Side-chain substitutions in a nanobody against a cupin type-2 domain-containing protein

The target was a cupin type-2 domain-containing protein: MKIIQFDQVPLEPVNAEGAKGAQIRWLIAQKDGAPNFAMRMFEIQPGGHTPYHTHEWEHEVFVLNGTGVLKTDKGELPFAEGDAIYVDPGITHTFKNTGKDVLKFLCVIPHEHPVQKKVINPFAEEIANNC

The starting nanobody, numbered sequentially along its chain, was: QVQLQESGGGLVQAGGSLRLSCAASGRIDGNSFIGWFRQAPGKEREFVATIRWGKDLTYYTDSVKGRFTISRDNAKNTVYLQMNSLKPDDTAVYYCAAATGTYVYVLPTENYDYWGQGTQVTVSS

Modelled complex:
């Protein structure tokens, strides 16, 4: 069980290549005993952005404060406070702060993709810890 | 259905100002974007500015930032484009357009389902 104010969780720099003015708080993560998802809060300074990158997992995002644009290889999608954003797996993207205030959003990601069920060999140790 | 009617075009000297209006009929979804495109002679229609109806979320092409301001008036169901510090290169037919859906890529014309007839803006040197 965890109930914590967000500002009691350390604000850490985003160390990825291509980030600018971006920091992160790991609000709830695996180290807290959360088995499936990490809830993170990003804080992005005016004119700042996350890395422009692609990955195999989705993002589920909720905008807490500010305005920005989601830049993708297909174009640009403006967003504001109160928006829920789904970023599909495999889309190249960055979140950019286009406003004058700090952009804050929650970003939920899975820890690890579930291993698909497979019937491998009836005589071997089966895939018991895959489900 | 959304119907759009532009007004406020005309002739203006360089450095001058002009305000375009786009009156929309019917109710507009708060997720909808209403914006402006322009087409100069011999050129393709290009994005100028857009505003989200449910929230004052604006986006501008680089060449108009700081000079043009898009705004909305919910009571009149109208979007405005205030154009300041006008240049001869701003000469074009200006079109109002509306896009709907759960997400909107704001630059491509194909994402806008409703269009006005256009209003001419001519900036003389």
């Amino acid at each position: 069980m965890k109930i914590i104010q967000f500002d009691q969780v350390p604000l850490e720099p985003v160390n990825a290549e291509g980030a600018k003015g971006a920091q992160i708080r790991w609000l709830i993560a695996q180290k807290d005993g959360a088995p499936n998802f990490a809830m993170r809060m990003f804080e992005i300074q005016p004119g700042g952005h996350t890395p422009y990158h692609t990955h195999e997992w989705e993002h589920e995002v909720f905008v807490l404060n500010g305005t920005g644009v989601l830049k993708t290889d297909k174009g640009e999608l403006p967003f504001a406070e109160g928006d829920a954003i789904y970023v599909d797996p495999g889309i190249t993207h960055t979140f950019k702060n286009t406003g004058k205030d700090v952009l804050k959003f929650l970003c939920v990601i899975p820890h690890e993709h579930p291993v698909q069920k497979k019937v491998i060999n009836p005589f071997a140790e089966e895939i018991a810890n895959n489900c | 259905q959304v119907q759009l009617q532009e007004s406020g075009g005309g002739l203006v000297q360089a450095g001058g100002s002009l305000r375009l209006s786009c009156a929309a009929s019917g109710r507009i979804d708060g997720n909808s974007f209403i914006g402006w495109f322009r087409q100069a002679p011999g050129k393709e229609r290009e994005f100028v500015a857009t505003i989200r109806w449910g929230k004052d979320l604006t986006y501008y092409t680089d060449s108009v930032k700081g000079r043009f301001t898009i705004s909305r008036d919910n009571a009149k169901n109208t979007v405005y484009l205030q154009m300041n510090s006008l240049k001869p290169d701003d000469t074009a037919v200006y079109y109002c357009a509306a896009a709907t859906g759960t997400y909107v890529y704001v630059l491509p014309t194909e994402n806008y389902d409703y269009w006005g007839q256009g209003t001419q803006v001519t900036v003389s040197s």

All structures and binding effects described here, however reasonable they seem, were computed rather than measured.

The first mutant changed Pro108 to Leu in CDR3 and was predicted to bind more tightly than the starting design. Proline had made no lasting contact with the target, and leucine only grazed the target's Lys74. Elsewhere, binder Leu107 settled against target Glu76, while binder Lys55 left target Ala80. Removing the rigid proline may have let the loop adjust. This mutant became the baseline.

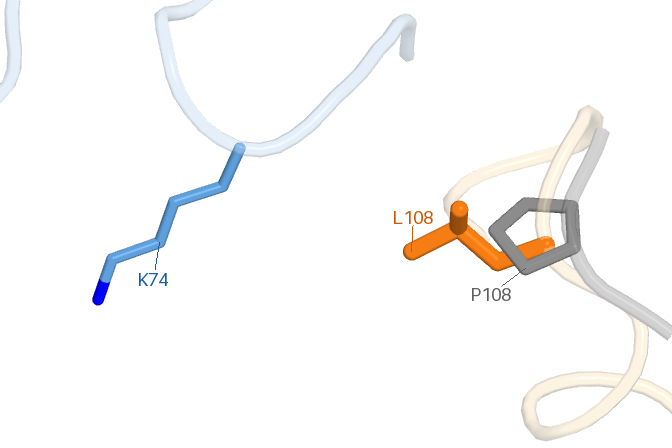
Pro108 to Leu near target Lys74, with the old side chain in gray, the new one in orange and the target in blue. In every panel, a dashed line is a polar contact in that particular model; the text counts only contacts that most of the models share.

Val104 to Lys, in CDR3, gave a large predicted loss. Valine had lightly touched target Glu76, Leu77 and Pro78, whereas the mutant could not be placed reliably on the target. Such faint contacts did not explain so large an effect.

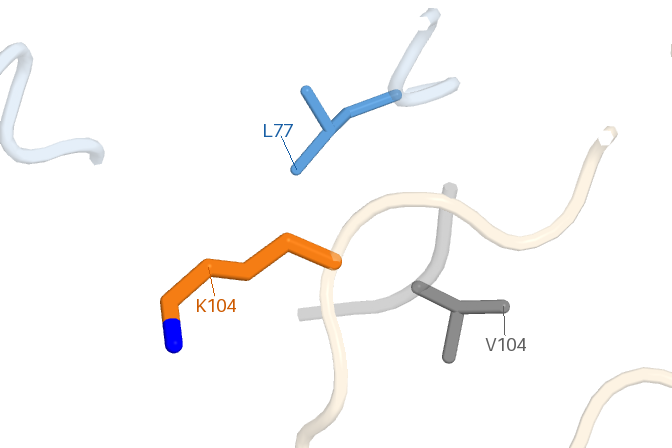
Val104 to Lys, shown with target Leu77.

The next mutant combined Phe33 to Gly in CDR1, Lys55 to Tyr in CDR2, and Tyr105 to Arg and Leu107 to Glu in CDR3. It was far inferior by the score, with no dependable binding mode. In the baseline, Phe33 had rested on target Pro78, Lys55 had hydrogen-bonded to the backbone of target Glu81, Tyr105 had covered target Lys74, Gly75 and Leu77, and Leu107 had met target Glu76. The new glutamate may have repelled Glu76, but no substitution could be singled out.

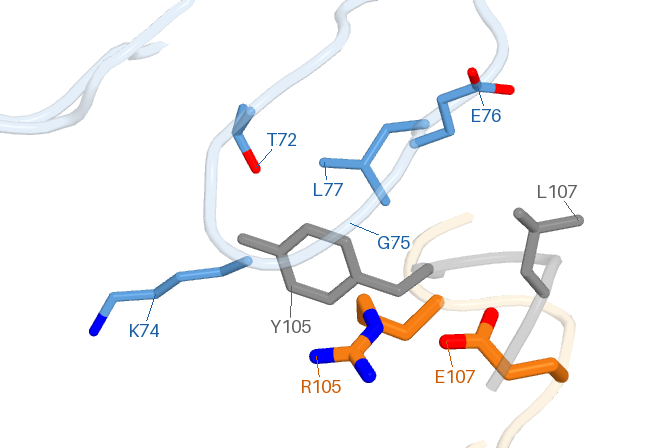
Tyr105 to Arg and Leu107 to Glu, with target Lys74, Gly75, Glu76 and Leu77.

Leu57 to Trp, in CDR2, was predicted to be strongly deleterious. Leucine had nestled against target Thr67, Pro78, Phe79 and Ala80, and with tryptophan the complex became uncertain. The indole ring was probably too bulky for this patch.

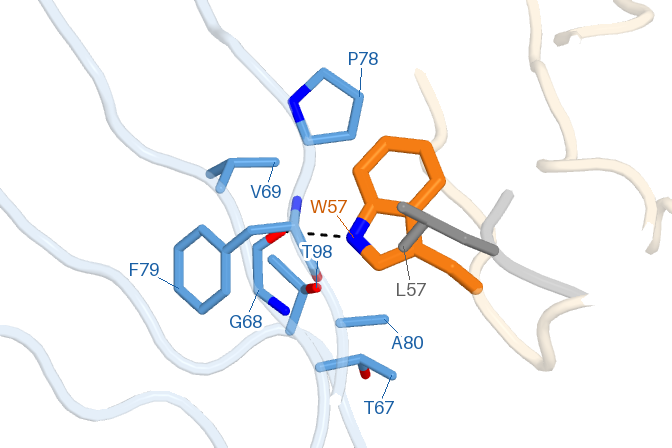
Leu57 to Trp, with target Thr67, Pro78, Phe79, Ala80 and their neighbours.

A large predicted loss followed Tyr105 to Thr in CDR3. Tyrosine had lain across target Lys74, Gly75 and Leu77, and no convincing complex was found without it. Glycine leaves the backbone accessible to a flat ring, and a short, branched threonine presumably could not cover that surface.

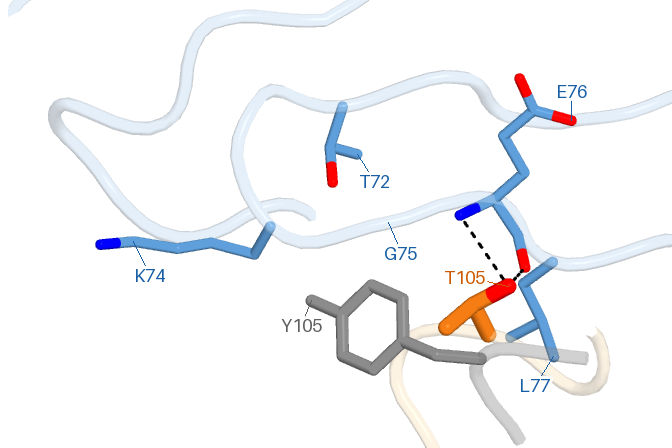
Tyr105 to Thr, beside target Lys74, Gly75 and Leu77.

With Phe33 changed to Leu in CDR1, the nanobody was predicted to bind much more weakly. Phenylalanine had packed against target Pro78, while the mutant's placement was unreliable. Aromatic faces pair well with proline rings, so hydrophobicity alone may have been insufficient.

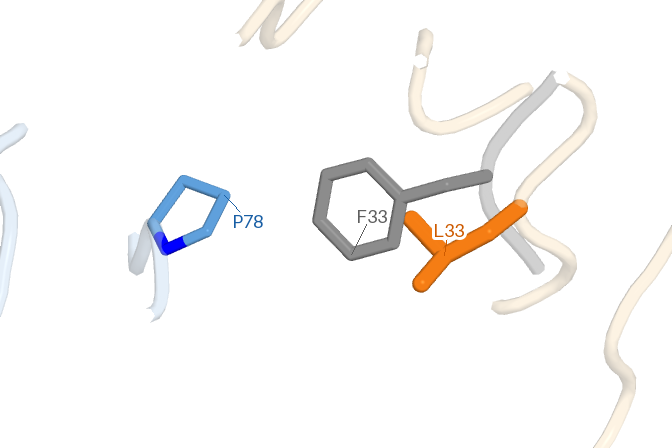
Phe33 to Leu, beside target Pro78.

Tyr105 to Arg, now on its own, was far inferior by the score. The ring over target Lys74, Gly75 and Leu77 was gone, and no clear arrangement emerged. Arginine had length and a planar tip, but its positive charge probably suited neither the lysine nor the leucine.

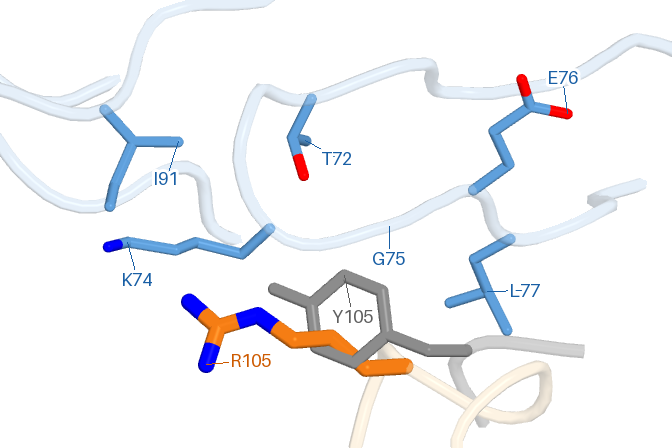
Tyr105 to Arg, with target Thr72, Lys74 through Leu77, and Ile91.

Tyr105 to Asp was predicted to be highly deleterious as well. A negative charge might in principle have paired with target Lys74, yet the binding mode again remained unresolved. Taken together, the threonine, arginine and aspartate mutants suggested that this site depended on broad ring packing, which neither charge could replace.

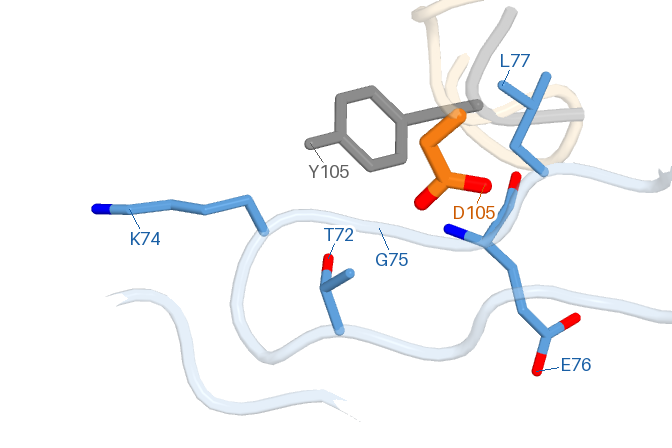
Tyr105 to Asp, beside target Lys74, Gly75 and Leu77.

Changing Tyr59 to Leu in CDR2 produced a large predicted loss. Tyrosine had packed against target Val69, Glu76 and Pro78 and hydrogen-bonded to Glu76, whereas leucine only brushed these residues. Binder Tyr105 gained contact with target Thr72, but binder Leu107 lost its packing on Glu76. The cost could have come from the missing ring, the missing hydrogen bond, or both.

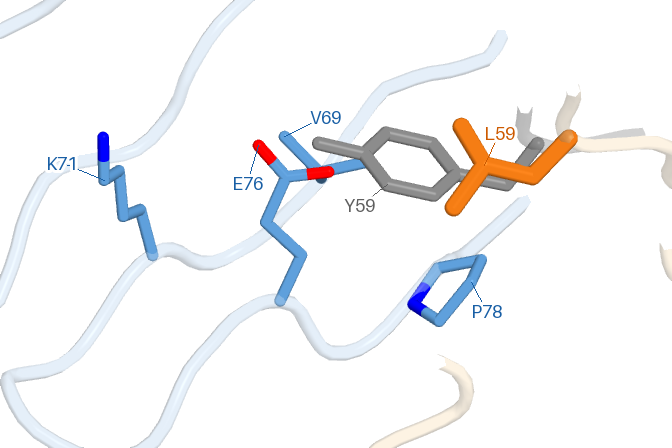
Tyr59 to Leu, with target Val69, Lys71, Glu76 and Pro78.

Leu108 to Ile, in CDR3, was inferior to the baseline by the score. Both isomers scarcely reached target Lys74, so the contacts did not account for the difference. Isoleucine branches close to the backbone and, like the original proline, may have constrained the loop.

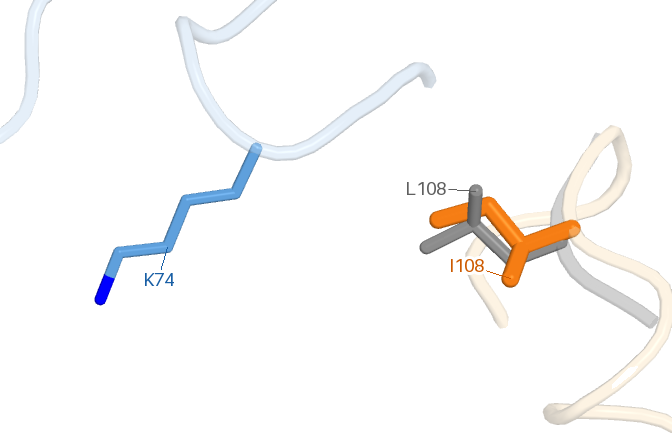
Leu108 to Ile, near target Lys74.

The Leu57 to Val mutant was predicted to bind far more weakly. Valine retained contact with target Pro78, Phe79 and Ala80 but no longer reached Thr67. Since both a smaller and a much larger side chain had fared poorly, this CDR2 position appeared to need a close match in size.

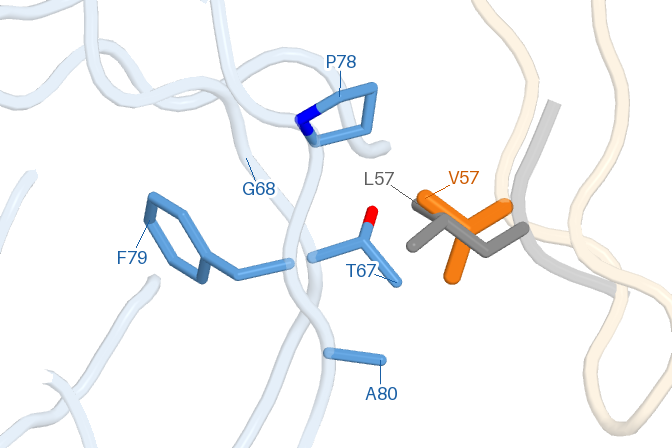
Leu57 to Val, with target Thr67, Pro78, Phe79 and Ala80.

Phe33 to Trp was predicted to be roughly neutral, and the baseline kept phenylalanine. Tryptophan lay against target Pro78 just as the smaller ring had. Set beside the leucine result, this suggested that an aromatic face mattered more here than its exact size.

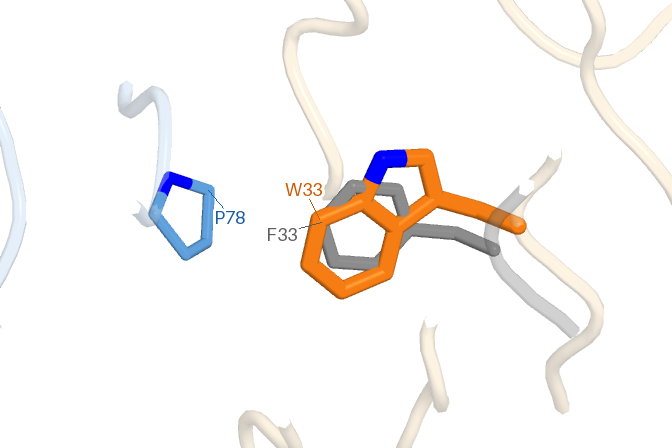
Phe33 to Trp, beside target Pro78.

Phe33 to Arg, Leu57 to Tyr, Tyr59 to Phe and Tyr105 to Arg together gave a large predicted loss, and no trustworthy complex. The first three altered side chains gathered around target Pro78, including the hydroxyl that had bonded to target Glu76. Arg105 had already been very costly alone, so this mutant said little about the others.

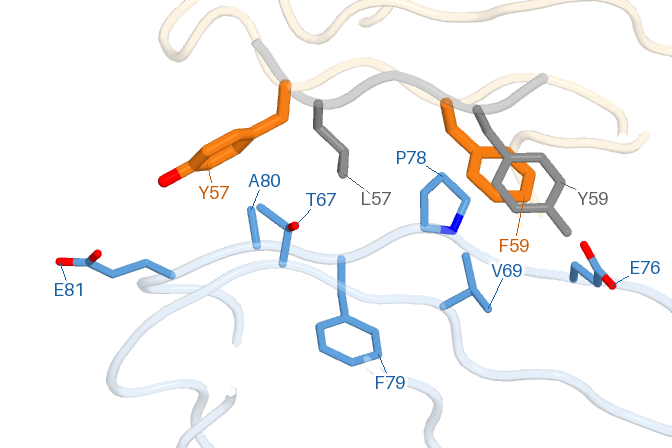
Tyr59 to Phe and Leu57 to Tyr, with target Thr67, Val69, Glu76 and Pro78 through Glu81.

A mutant carrying Arg52 to His and Tyr59 to Asp in CDR2, with Tyr105 to Gly and Val106 to Pro in CDR3, was far inferior by the score. Its position on the target was uncertain. Arg52 had formed a salt bridge with target Asp83, while Val106 had shared a backbone hydrogen bond with target Glu76 and packed against Pro78. Histidine is shorter than arginine and mostly uncharged, proline lacks an amide hydrogen, and both tyrosine rings were removed. Any of these changes could have contributed.

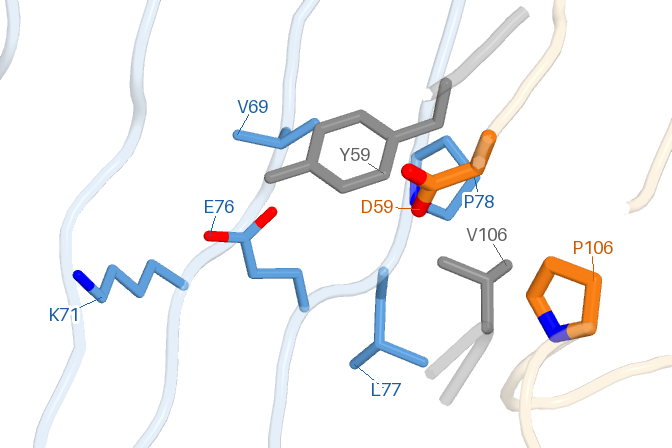
Tyr59 to Asp and Val106 to Pro, with target Val69, Lys71 and Glu76 through Pro78.

The combination of Phe33 to Tyr, Arg52 to Thr, Leu57 to Phe and Tyr105 to Arg was predicted to be strongly deleterious. It yielded no reliable structure of the complex. Threonine could not preserve the salt bridge to target Asp83, and phenylalanine may have crowded the patch around target Thr67, but Arg105 again obscured the individual effects.

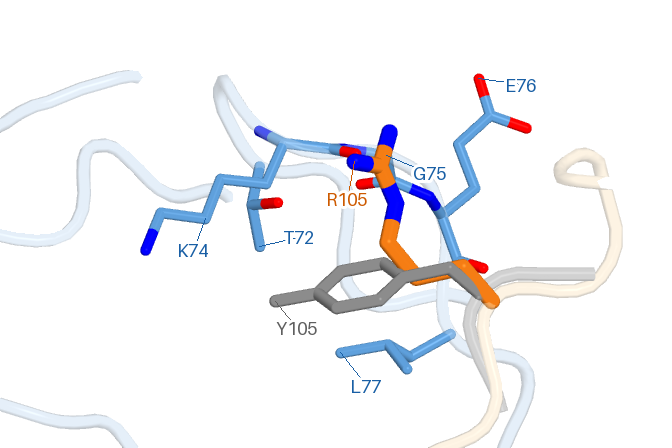
Tyr105 to Arg, overlaid on the baseline's pose, with target Thr72 and Lys74 through Leu77.

Leu107 to Ala, in CDR3, was predicted to be beneficial. Leucine had pressed against target Glu76, which alanine hardly touched, and binder Tyr59 lost its hydrogen bond to the same glutamate. These losses did not explain the gain, although a small side chain may have eased crowding. The result also hinted that the ring of Tyr59 mattered more than its hydrogen bond. Ala107 joined Leu108 in the baseline.

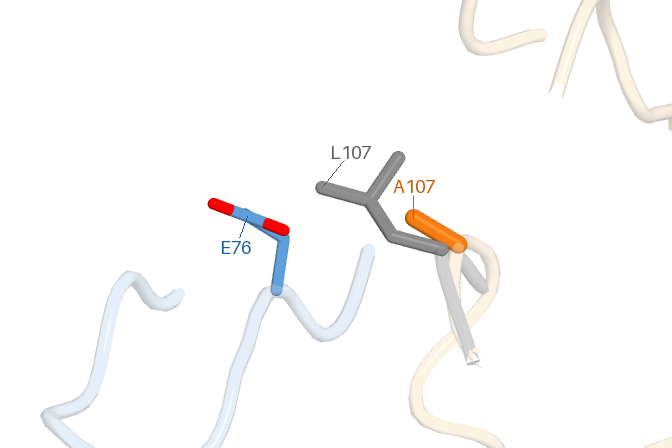
Leu107 to Ala, beside target Glu76.

Tyr59 to Trp in CDR2, together with Tyr103 to Glu, Thr109 to Ser and Asn111 to Ser in CDR3, gave a predicted gain. Tryptophan kept the packing against target Val69, Glu76 and Pro78. Glu103 only skimmed target Leu77, where tyrosine had packed, and binder positions 109 and 111 had no persistent target contact before or after. Binder Leu57 lost contact with target Ala80. The broader ring at 59 may have helped, but its effect was not isolated. All four substitutions entered the baseline.

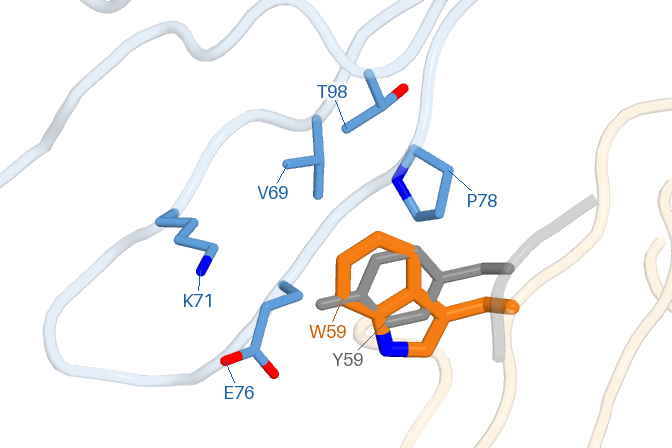
Tyr59 to Trp, with target Val69, Lys71, Glu76, Pro78 and Thr98.

Phe33 to Leu, repeated on this baseline, was again predicted to bind much more weakly. Here both phenylalanine and leucine made only glancing contact with target Pro78, but the surrounding interface shifted. Binder Leu57 left target Pro78 and Phe79 and picked up Ala80, a contact that binder Lys55 had by then recovered and now lost. Binder Glu103 and Tyr105 gained packing on target Leu77 and Glu76, respectively. The ring at 33 may therefore have helped to position CDR2.

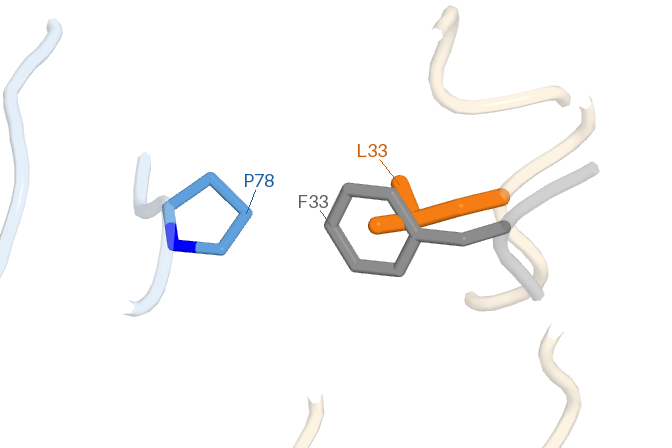
Phe33 to Leu in the updated baseline, beside target Pro78.

The best design carried Tyr59 to Trp, Tyr103 to Glu, Leu107 to Ala, Pro108 to Leu, Thr109 to Ser and Asn111 to Ser. It was far superior to the start by the score, and its interface was modelled with confidence.

Its sequence was: QVQLQESGGGLVQAGGSLRLSCAASGRIDGNSFIGWFRQAPGKEREFVATIRWGKDLTWYTDSVKGRFTISRDNAKNTVYLQMNSLKPDDTAVYYCAAATGTEVYVALSESYDYWGQGTQVTVSS

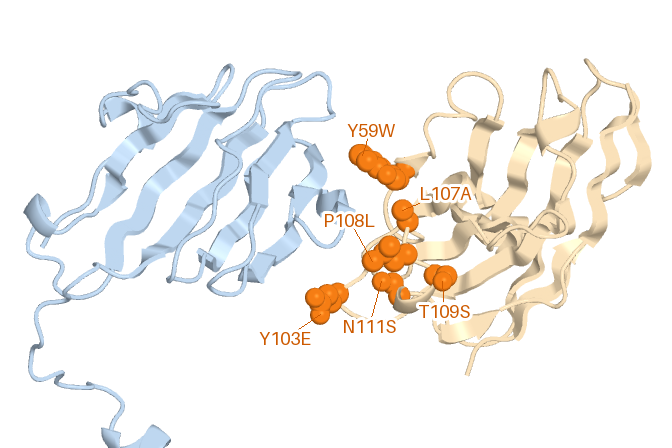
The final complex, with the target in pale blue, the nanobody in pale orange and the substituted side chains as orange spheres.

Overall, the predictions favored a binder that packed closely along the target from Lys74 to Ala80, especially around Pro78. On the binder, they favored leucine at 57 against target Thr67, Pro78 and Phe79, tyrosine or tryptophan at 59 over target Val69, Glu76 and Pro78, and tyrosine at 105 across target Lys74, Gly75 and Leu77, supported by phenylalanine or tryptophan at 33. The best design also retained the salt bridge from Arg52 to target Asp83 and the hydrogen bonds from Lys55 and Val106 to the target backbone at Glu81 and Glu76, although none of these binder residues was changed alone.

The predictions left more room at the margins of CDR3, preferring alanine at 107 and leucine at 108 and accepting joint changes at 103, 109 and 111. They argued against lysine at 104, leucine in place of the rings at 33 and 59, valine or tryptophan at 57, and small polar or charged side chains at 105.